The starting design is a 63-residue minibinder that rests its three β-strands against the probable chemoreceptor glutamine deamidase CheD from Bacillota. Every structure and binding outcome here is a computed prediction, and none comes from measurement.

Target sequence: MKEILAKAGEIVVGDRNSIITAKALGSSLGICLYDSYDRCGGFVECLLPKCTKDERSCYVDVGIQQLYDQVTSISESHQPLIAKLIGGASLFQGKNQQHEDDIGHRNIKMAYDVLMQLHIPVVAADVGDTFGRTLHFHLDDGSVYIETKRDFIYHI

Starting design: MKILQIEVQAAKKDGKYHPMVSVLMDNGDFIKTKRFISDETFDDEESAKAYAEKNKEKLKEKA

The two are predicted to dock like this:
Amino acid sequence: MKEILAKAGEIVVGDRNSIITAKALGSSLGICLYDSYDRCGGFVECLLPKCTKDERSCYVDVGIQQLYDQVTSISESHQPLIAKLIGGASLFQGKNQQHEDDIGHRNIKMAYDVLMQLHIPVVAADVGDTFGRTLHFHLDDGSVYIETKRDFIYHI
Amino acid sequence: MKILQIEVQAAKKDGKYHPMVSVLMDNGDFIKTKRFISDETFDDEESAKAYAEKNKEKLKEKA
Repeated sequence: MKEILAKAGEIVVGDRNSIITAKALGSSLGICLYDSYDRCGGFVECLLPKCTKDERSCYVDVGIQQLYDQVTSISESHQPLIAKLIGGASLFQGKNQQHEDDIGHRNIKMAYDVLMQLHIPVVAADVGDTFGRTLHFHLDDGSVYIETKRDFIYHI
Repeated sequence: MKILQIEVQAAKKDGKYHPMVSVLMDNGDFIKTKRFISDETFDDEESAKAYAEKNKEKLKEKA
């Protein structure tokens, strides 16, 4: 198995021999796309929900589209993809906090909207709350292992 | 409020497996996952998942 460390905003694609690791996701959102037929896929960690100027993959709306284009470019079968979402924590807990100011929540909502437009079902998600997450996306079977600050390890 | 998904899982800590139920919720304003982890421990993942499946309504109510 080849382990690939994904940096924020970086699109990473791989095959059945790949494990993609993303560390310490806070309000950022990790998007996993997986082709279960070809056992290939990709990942991007997006920091902000909507692009306003430069079309960079660190924005959820652009990042998902660019990730989708790259995964489909390596797919032989062109079978439908599935998505898994990880992250989107609320890192600031002020009493006057509006949900519109919650970057994590906005990242999650934008991701659902974009994936729905692409007809990609979100088959699993571990999102929100107030803690950071580290993930390992196993492309051989599509499993995503999640580690949290509470020392638990589980997978989706 | 709308429940989008309920999953039965096992959460590993200190070499033991804890039954866990994860509930993905959408209340119109936000979407988030709520986790219910049992203090019970098991030596293998399948035993913890079986316990969580048998007790999932009880575990969700305790949160």

The binder pairs backbone to backbone with two target strands: Lys12, on its first strand, with target Ile153, and Thr33, on its third, with target Val127. Binder Ala11, Lys13, His18 and Ile37 gather around target Phe152, while binder Phe30 and Ile31 lean on a target helix running through His105, Ile108 and Tyr112. Each candidate is made from the baseline, the best design so far, which at first is this one.

Problem 1. Binder Arg35, on the third strand, forms salt bridges with target Asp126 and Asp129, touches Phe131 and lies near the positive Arg133. Does Arg35→Leu leave predicted binding unchanged?

Solution. Yes, essentially unchanged, so the baseline stays. Leucine gives up the salt bridges and rests against target Tyr154. The new packing and the relief from charge repulsion may offset that loss.

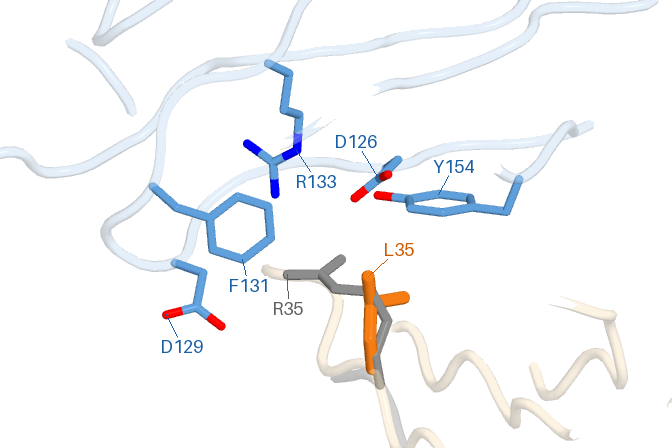
Arg35→Leu, with the old side chain gray, the new one orange, and target Asp126, Asp129, Phe131, Arg133 and Tyr154 blue. In every panel, a dashed line is a polar contact in that particular model; some don't hold up in repeat predictions, and the text doesn't count them.

Problem 2. On the binder's first strand, Lys12 pairs with target Ile153, and Lys13 lies against target Asp151 and Phe152. Rate Lys12→Arg with Lys13→Leu: helps, hurts, or neutral?

Solution. Hurts, by prediction, and neither is kept. Both positions hold their contacts, but elsewhere binder Asp29 gains target His105 and Lys109, while contacts with target Val123, Ala125 and Ile108 disappear. The binder may sit less well, though neither replacement can be singled out.

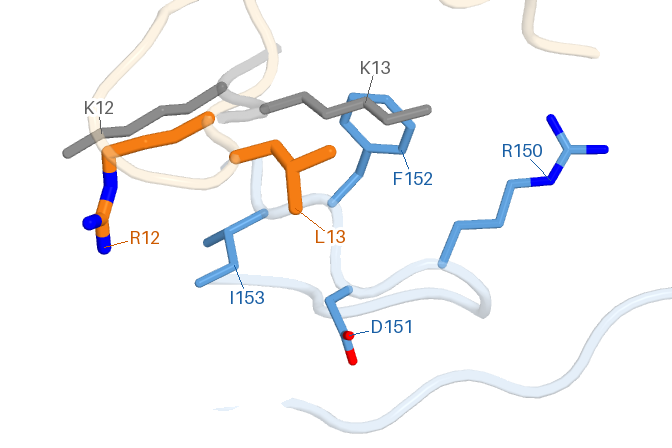
Lys12→Arg and Lys13→Leu beside target Asp151, Phe152 and Ile153.

Problem 3. Binder Lys12 bonds to target Ile153 through its backbone, and third-strand Lys32 grazes target Val127 and Gly128. What is the effect of Lys12→Glu with Lys32→Pro on predicted affinity?

Solution. Predicted affinity decreases, and the baseline stands. Glu12 keeps the pairing, but contacts with target Val123, Ala125 and Ile108 are lost despite gains elsewhere. Proline lacks an amide hydrogen and suits strands poorly, making it a plausible but unproven cause.

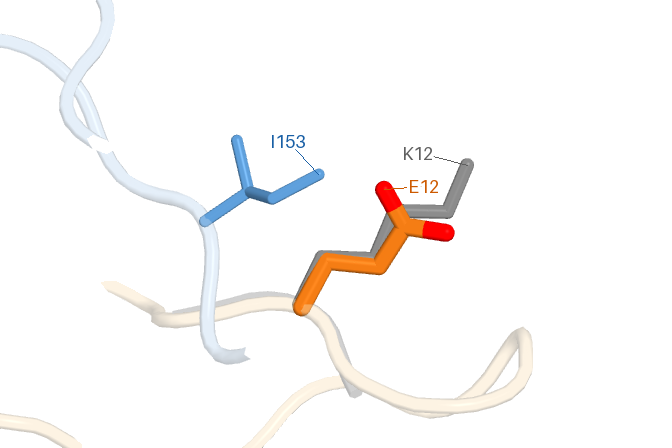
Lys12→Glu beside target Ile153.

Problem 4. Binder Ala11 and Lys13 touch target Phe152, Ile31 meets the target helix, and Arg35 bridges to target Asp126 and Asp129. Ala11→Glu, Lys13→Arg, Ile31→Val and Arg35→Leu: keep or toss?

Solution. Toss; predicted binding worsens greatly, and the binder has no reliable placement. Arg35→Leu is neutral alone, which points to the other replacements or their combination. A charged glutamate in alanine's small space beside an aromatic ring may be costly.

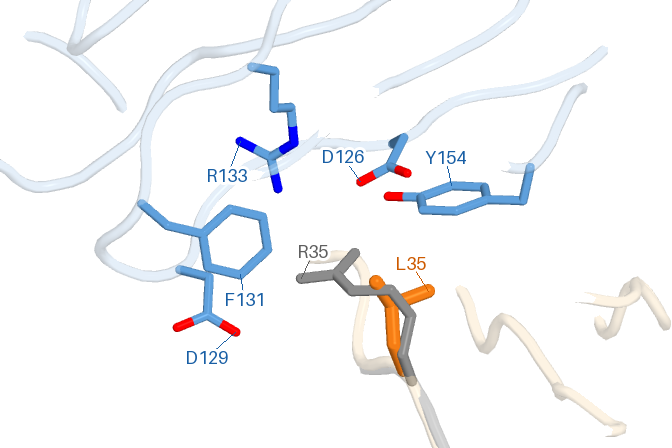
Arg35→Leu, with the candidate laid onto the baseline's pose, near target Asp126, Asp129 and Tyr154.

Problem 5. Binder Gln5 hydrogen-bonds to the backbone of target Val123, which Glu7 brushes. Lys13 touches target Asp151 and Phe152, and Thr33 bonds to the backbone of target Ala125 and Val127. Is binding enhanced by Gln5→Asn, Glu7→Phe, Lys13→Ile and Thr33→Gln?

Solution. No, predicted binding is sharply diminished, and all four are dropped. Without a dependable structure the cause is uncertain, but a shorter side chain at 5 and a longer one at 33 could both miss their backbone partners.

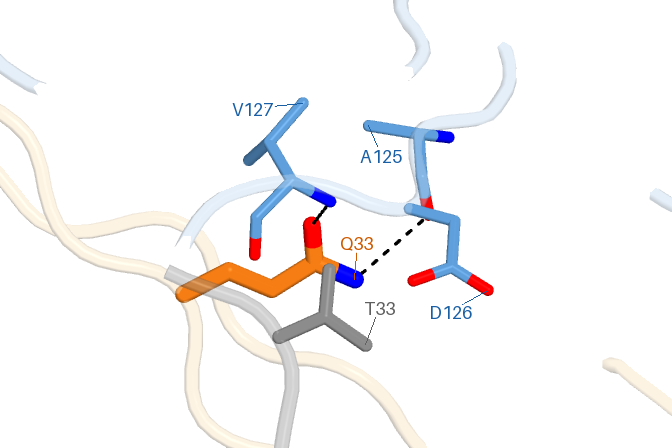
Thr33→Gln with target Ala125, Asp126 and Val127.

Problem 6. Binder Gln9, on the first strand, bonds to the backbone of target His155, and Arg35 pairs with target Asp126 and Asp129. Does Gln9→Lys with Arg35→Pro show enhanced affinity over the baseline?

Solution. No, modelled affinity is diminished, and the pair is discarded. Lys9 keeps the hydrogen bond and Pro35 touches target Tyr154, but contacts with target Val123, Ala125 and Ile108 go. Since leucine is tolerated at 35, strand distortion by proline seems likelier to matter than the missing salt bridges.

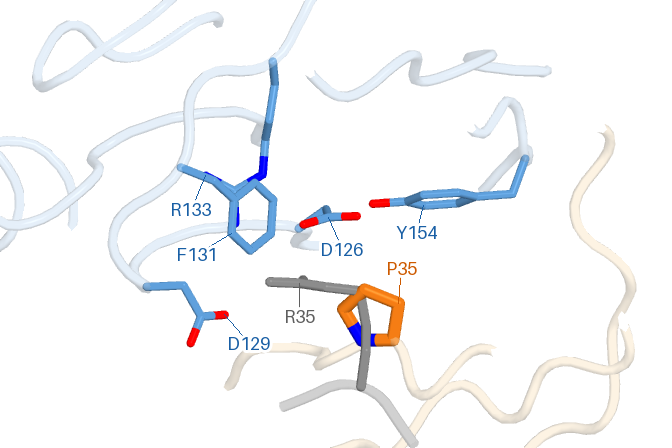
Arg35→Pro among target Asp126, Asp129, Phe131 and Tyr154.

Problem 7. Binder Gln9 reaches the backbone of target His155, while Lys60, in the binder's helix, has no lasting target contact. Does Gln9→Lys with Lys60→Leu leave binding unchanged?

Solution. Yes, the prediction is about the same, and the baseline stays. Lysine also donates a hydrogen bond to His155, and Leu60 remains off the interface. This strengthens the suspicion of proline in the previous candidate.

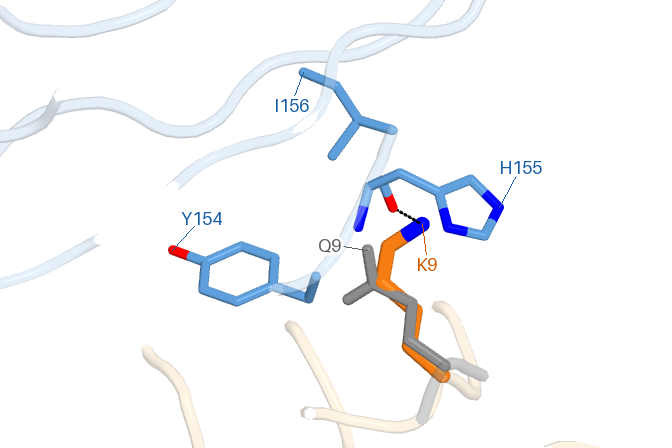
Gln9→Lys beside target Tyr154, His155 and Ile156.

Problem 8. Binder Arg35 sits among target Asp126, Asp129, Phe131 and Arg133. Rate Arg35→Lys: helps, hurts, or neutral?

Solution. Helps predicted binding, and this candidate becomes the baseline. Lys35 keeps the Asp126 salt bridge and Phe131 contact, loses Asp129 and adds packing against target Tyr154. Binder Phe30 also gains target His99. Lysine appears to combine leucine's aromatic contact with part of arginine's charge pairing.

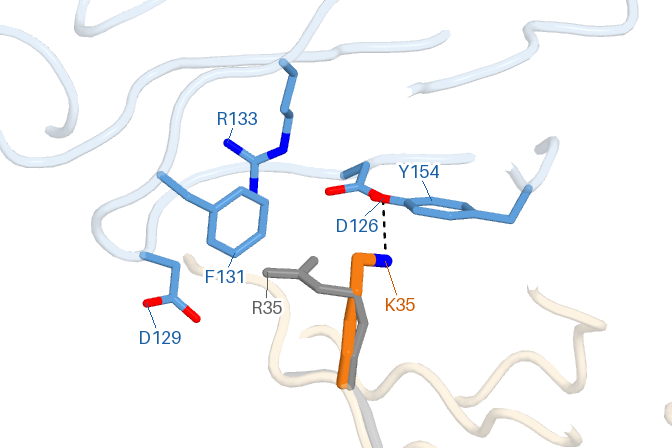
Arg35→Lys among target Asp126, Asp129, Phe131, Arg133 and Tyr154.

Problem 9. Glu45, in the binder's helix, hydrogen-bonds to target His155. How does Glu45→Ala affect affinity?

Solution. Computed affinity decreases, so Glu45 stays. Alanine is short and nonpolar, and it makes no steady contact with the target. As this is the only replacement, the lost hydrogen bond is the likely cause.

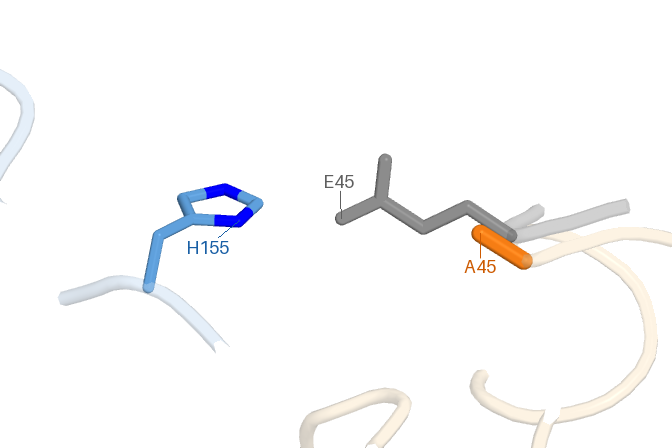
Glu45→Ala with target His155.

Problem 10. Binder Thr33 bonds to the backbone of target Ala125 and Val127 and lies against Asp126. Thr33→Phe: keep or toss, for binding?

Solution. Toss; predicted binding worsens drastically, and no trustworthy pose emerges. Phenylalanine removes the hydroxyl and puts a large ring where two backbones approach closely. Either change could disrupt the strand pairing.

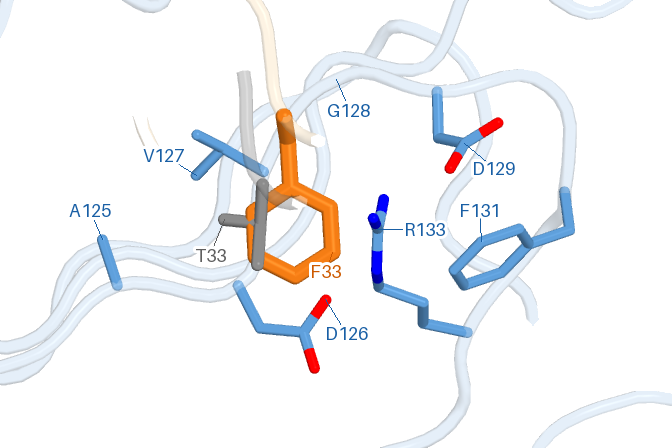
Thr33→Phe with target Ala125, Asp126, Val127 and their neighbours.

Problem 11. In the baseline, binder Glu7 skims target Ile156, and Lys12 pairs with target Ile153. Is binding enhanced by the first-strand replacements Glu7→Leu and Lys12→Leu?

Solution. Yes, predicted binding is enhanced, and both join Lys35 in the baseline. Leu7 settles against Ile156, while Leu12 preserves the backbone pairing. The added hydrophobic contact is a reasonable explanation, although the contributions of the two leucines cannot be separated.

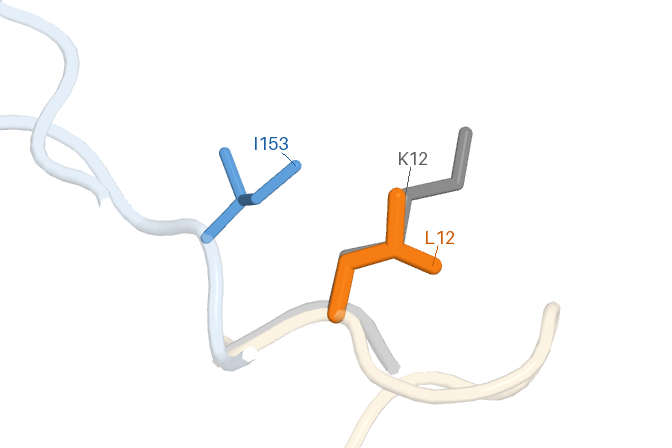
Lys12→Leu beside target Ile153.

Problem 12. Binder Lys32 lightly touches target Val127 and Gly128, next to Thr33 and its bonds to the target backbone. Does Lys32→Tyr with Thr33→Trp show enhanced affinity over the baseline?

Solution. No, expected affinity is greatly diminished, and neither is kept. Tyr32 meets target Val127 and Trp33 meets Ala125, but the hydrogen bonds at 33 vanish. The binder shifts, and its Gln5 and Gln9 lose their bonds too. As with phenylalanine, the paired strands probably cannot accommodate the bulk at 33.

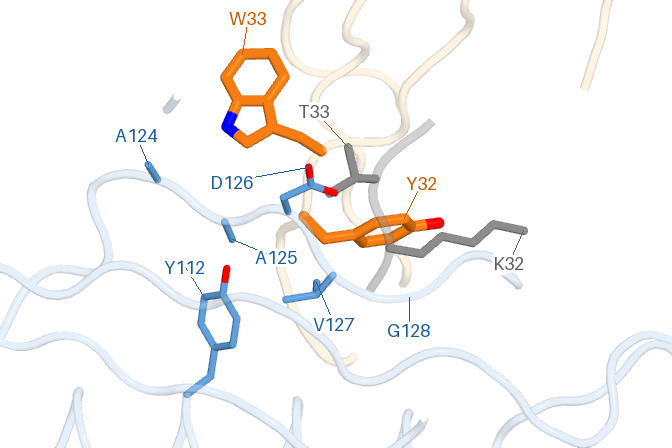
Lys32→Tyr and Thr33→Trp near target Tyr112, Ala125 and Val127.

Problem 13. Binder Lys32 makes only glancing contact with target Val127 and Gly128. Does Lys32→Glu leave binding unchanged?

Solution. Yes, essentially unchanged in the prediction, so it is not adopted here. Glu32 grazes the same residues plus target Asp129, and contacts with target His105 and Lys109 lapse elsewhere. Tolerance of a charge reversal suggests that this side chain contributes little.

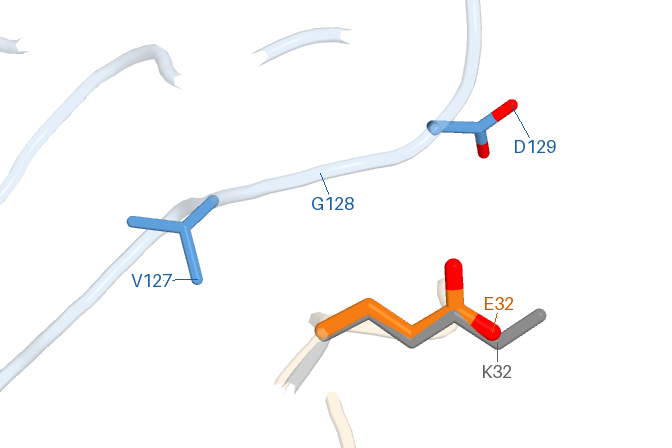
Lys32→Glu beside target Val127, Gly128 and Asp129.

Problem 14. On the binder's second strand, Leu24 touches target Ala125, while Val23 has no stable target contact. Nor does Lys58 in the binder's helix, and Lys32 only brushes the target. Rate Val23→Asn, Leu24→Val, Lys32→Glu and Lys58→Arg: helps, hurts, or neutral?

Solution. Helps, as modelled, and all four enter the baseline. Val24 still touches Ala125, Glu32 stays peripheral, and the other two stay off the interface. Binder Gln5 gains a bond to the backbone of target Val122, Leu7 moves from target Ile156 to Ala124, and Lys35 packs against target Asp126, though some contacts with the target helix lapse. The smaller valine may let the sheet settle closer, but its effect is not isolated.

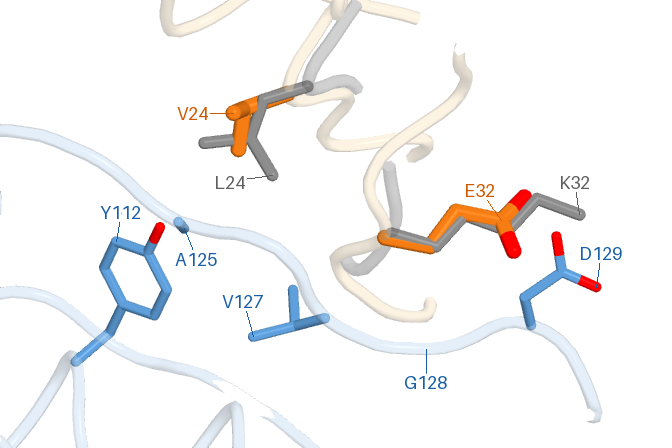
Leu24→Val and Lys32→Glu with target Tyr112, Ala125, Val127 and Asp129.

Problem 15. Binder Leu7 touches target Ala124, Ile31 rests on target Ile108 and Tyr112, and Gln9 and Glu45 both bond to target His155. What do Leu7→Ile, Gln9→Glu, Ile31→Leu and Glu45→Lys do to affinity?

Solution. Predicted affinity decreases steeply, and the baseline stands. Ile7 loses steady contact, the other three only graze the target, and Gln5 loses its bonds to the target backbone. Glutamate cannot donate a hydrogen bond as glutamine and lysine can, and the leucine and isoleucine swaps alter branching, so several losses probably add up.

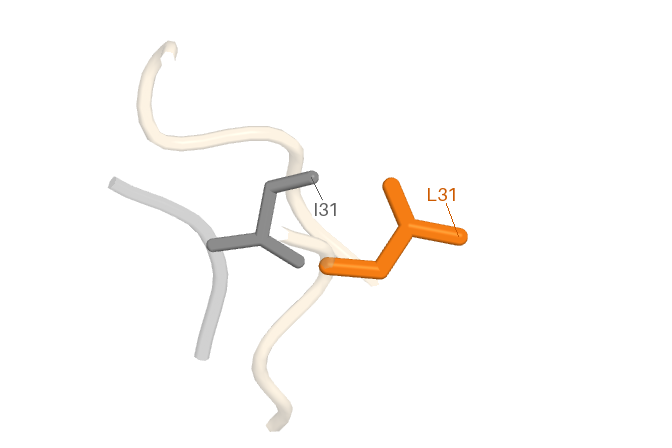
Ile31→Leu, with the baseline binder laid onto the new pose and no target residue near enough to draw.

Problem 16. Binder Gln5 bonds to the backbone of target Val122 and Val123, and Gln9 to that of His155. Binder Lys13 and Ile37 both touch target Phe152. Gln5→Ile, Gln9→Glu, Lys13→Asp and Ile37→Glu: keep or toss?

Solution. Toss; computed binding is far worse, and the binder cannot be placed with confidence. Possible causes include the removal of hydrogen-bond donors and the arrival of negative charges beside target Asp151 and Phe152.

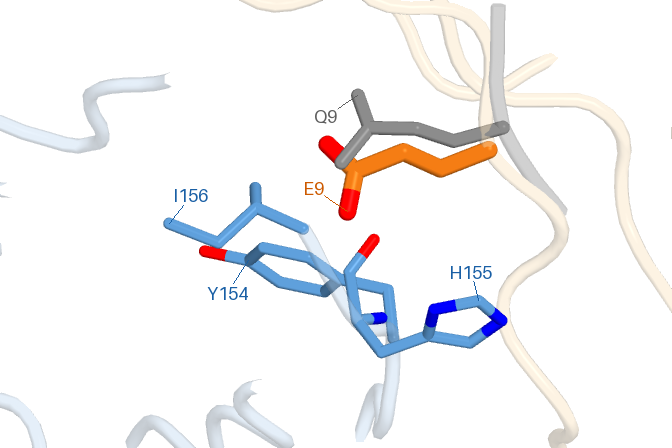
Gln9→Glu, with the candidate laid onto the baseline's pose, beside target Tyr154, His155 and Ile156.

Problem 17. On the binder's third strand, Ile31 lies against target Ile108 and Tyr112, and Ile37 against target Phe152. Is binding enhanced by Ile31→Met with Ile37→Leu?

Solution. No, it is predicted to diminish, so both isoleucines stay. The new residues keep the same partners, and only the packing of Lys35 against target Asp126 is lost, so the contacts explain little. Isoleucine's β-branching may support the strand better.

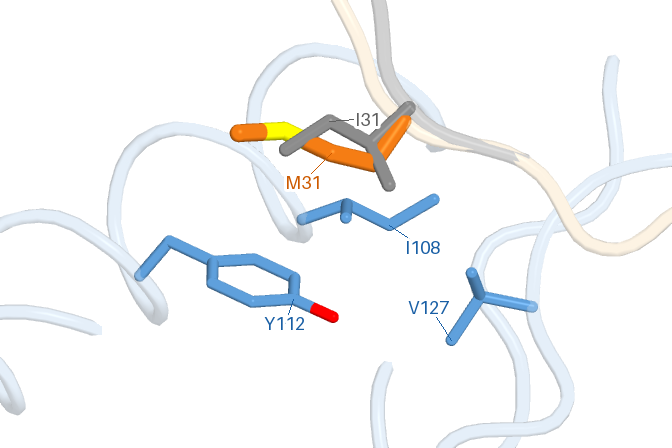
Ile31→Met with target Ile108, Tyr112 and Val127.

Problem 18. Binder Lys13 touches target Asp151 and Phe152. Lys35 bridges to target Asp126 and touches Tyr154, with Arg133 nearby. Does Lys13→Val with Lys35→His show enhanced affinity over the baseline?

Solution. No, modelled affinity is much diminished, no reliable pose is found, and both are rejected. Histidine, shorter and mostly neutral, probably loses the salt bridge. Leucine at 35 loses it earlier without such damage, however, so the ring's shape or valine's short reach at 13 may also matter.

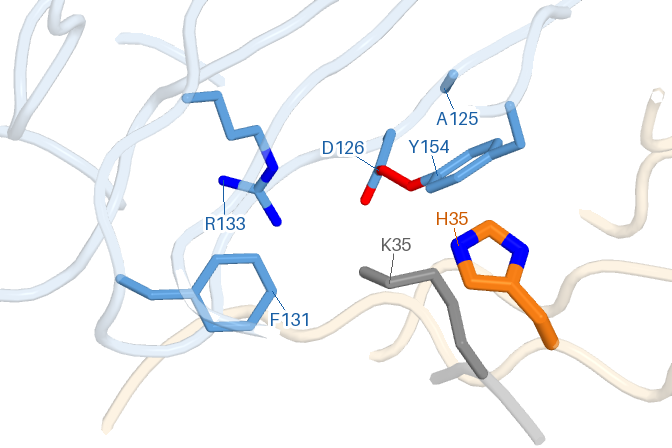
Lys35→His among target Asp126, Phe131, Arg133 and Tyr154.

The best design overall is the candidate from Problem 14, predicted to bind far better than the start, with a confidently modelled interface. It carries Glu7→Leu, Lys12→Leu, Val23→Asn, Leu24→Val, Lys32→Glu, Arg35→Lys and Lys58→Arg.

Final design: MKILQILVQAALKDGKYHPMVSNVMDNGDFIETKKFISDETFDDEESAKAYAEKNKERLKEKA

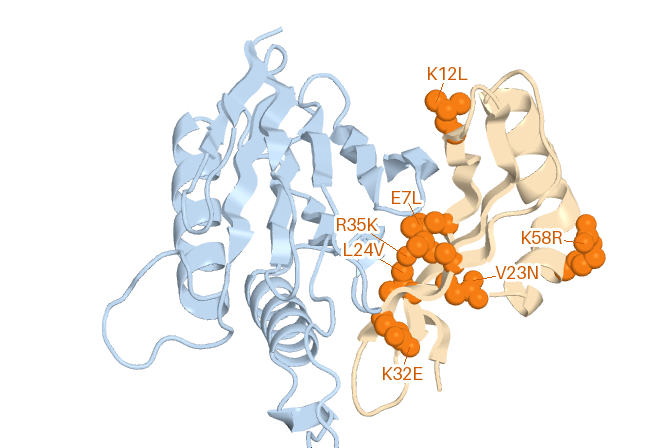
The whole final complex, with the target pale blue, the binder pale orange and side chains that differ from the start as orange spheres.

The predictions favor a binder that preserves backbone pairing at positions 12 and 33 with target Ile153 and Val127. Single replacements give the clearest guidance: small, hydroxyl-bearing threonine at 33, lysine at 35 to reach both target Asp126 and Tyr154, and glutamate at 45 to bond with target His155. Grouped replacements suggest, less firmly, hydrogen-bond donors with enough reach at 5 and 9, leucines at 7 and 12, a compact hydrophobic residue at 24, and isoleucine at 31 against the target helix. They also favor leaving Ala11, Lys13 and Ile37 around target Phe152.

The predictions disfavor bulky residues at 33 most clearly. Candidates with proline in the third strand, acidic residues around target Phe152 or any of the tried substitutes for Lys13 also fare poorly, though always alongside other replacements. Binder position 32 accepts either charge, and position 60, away from the interface, appears tolerant of change.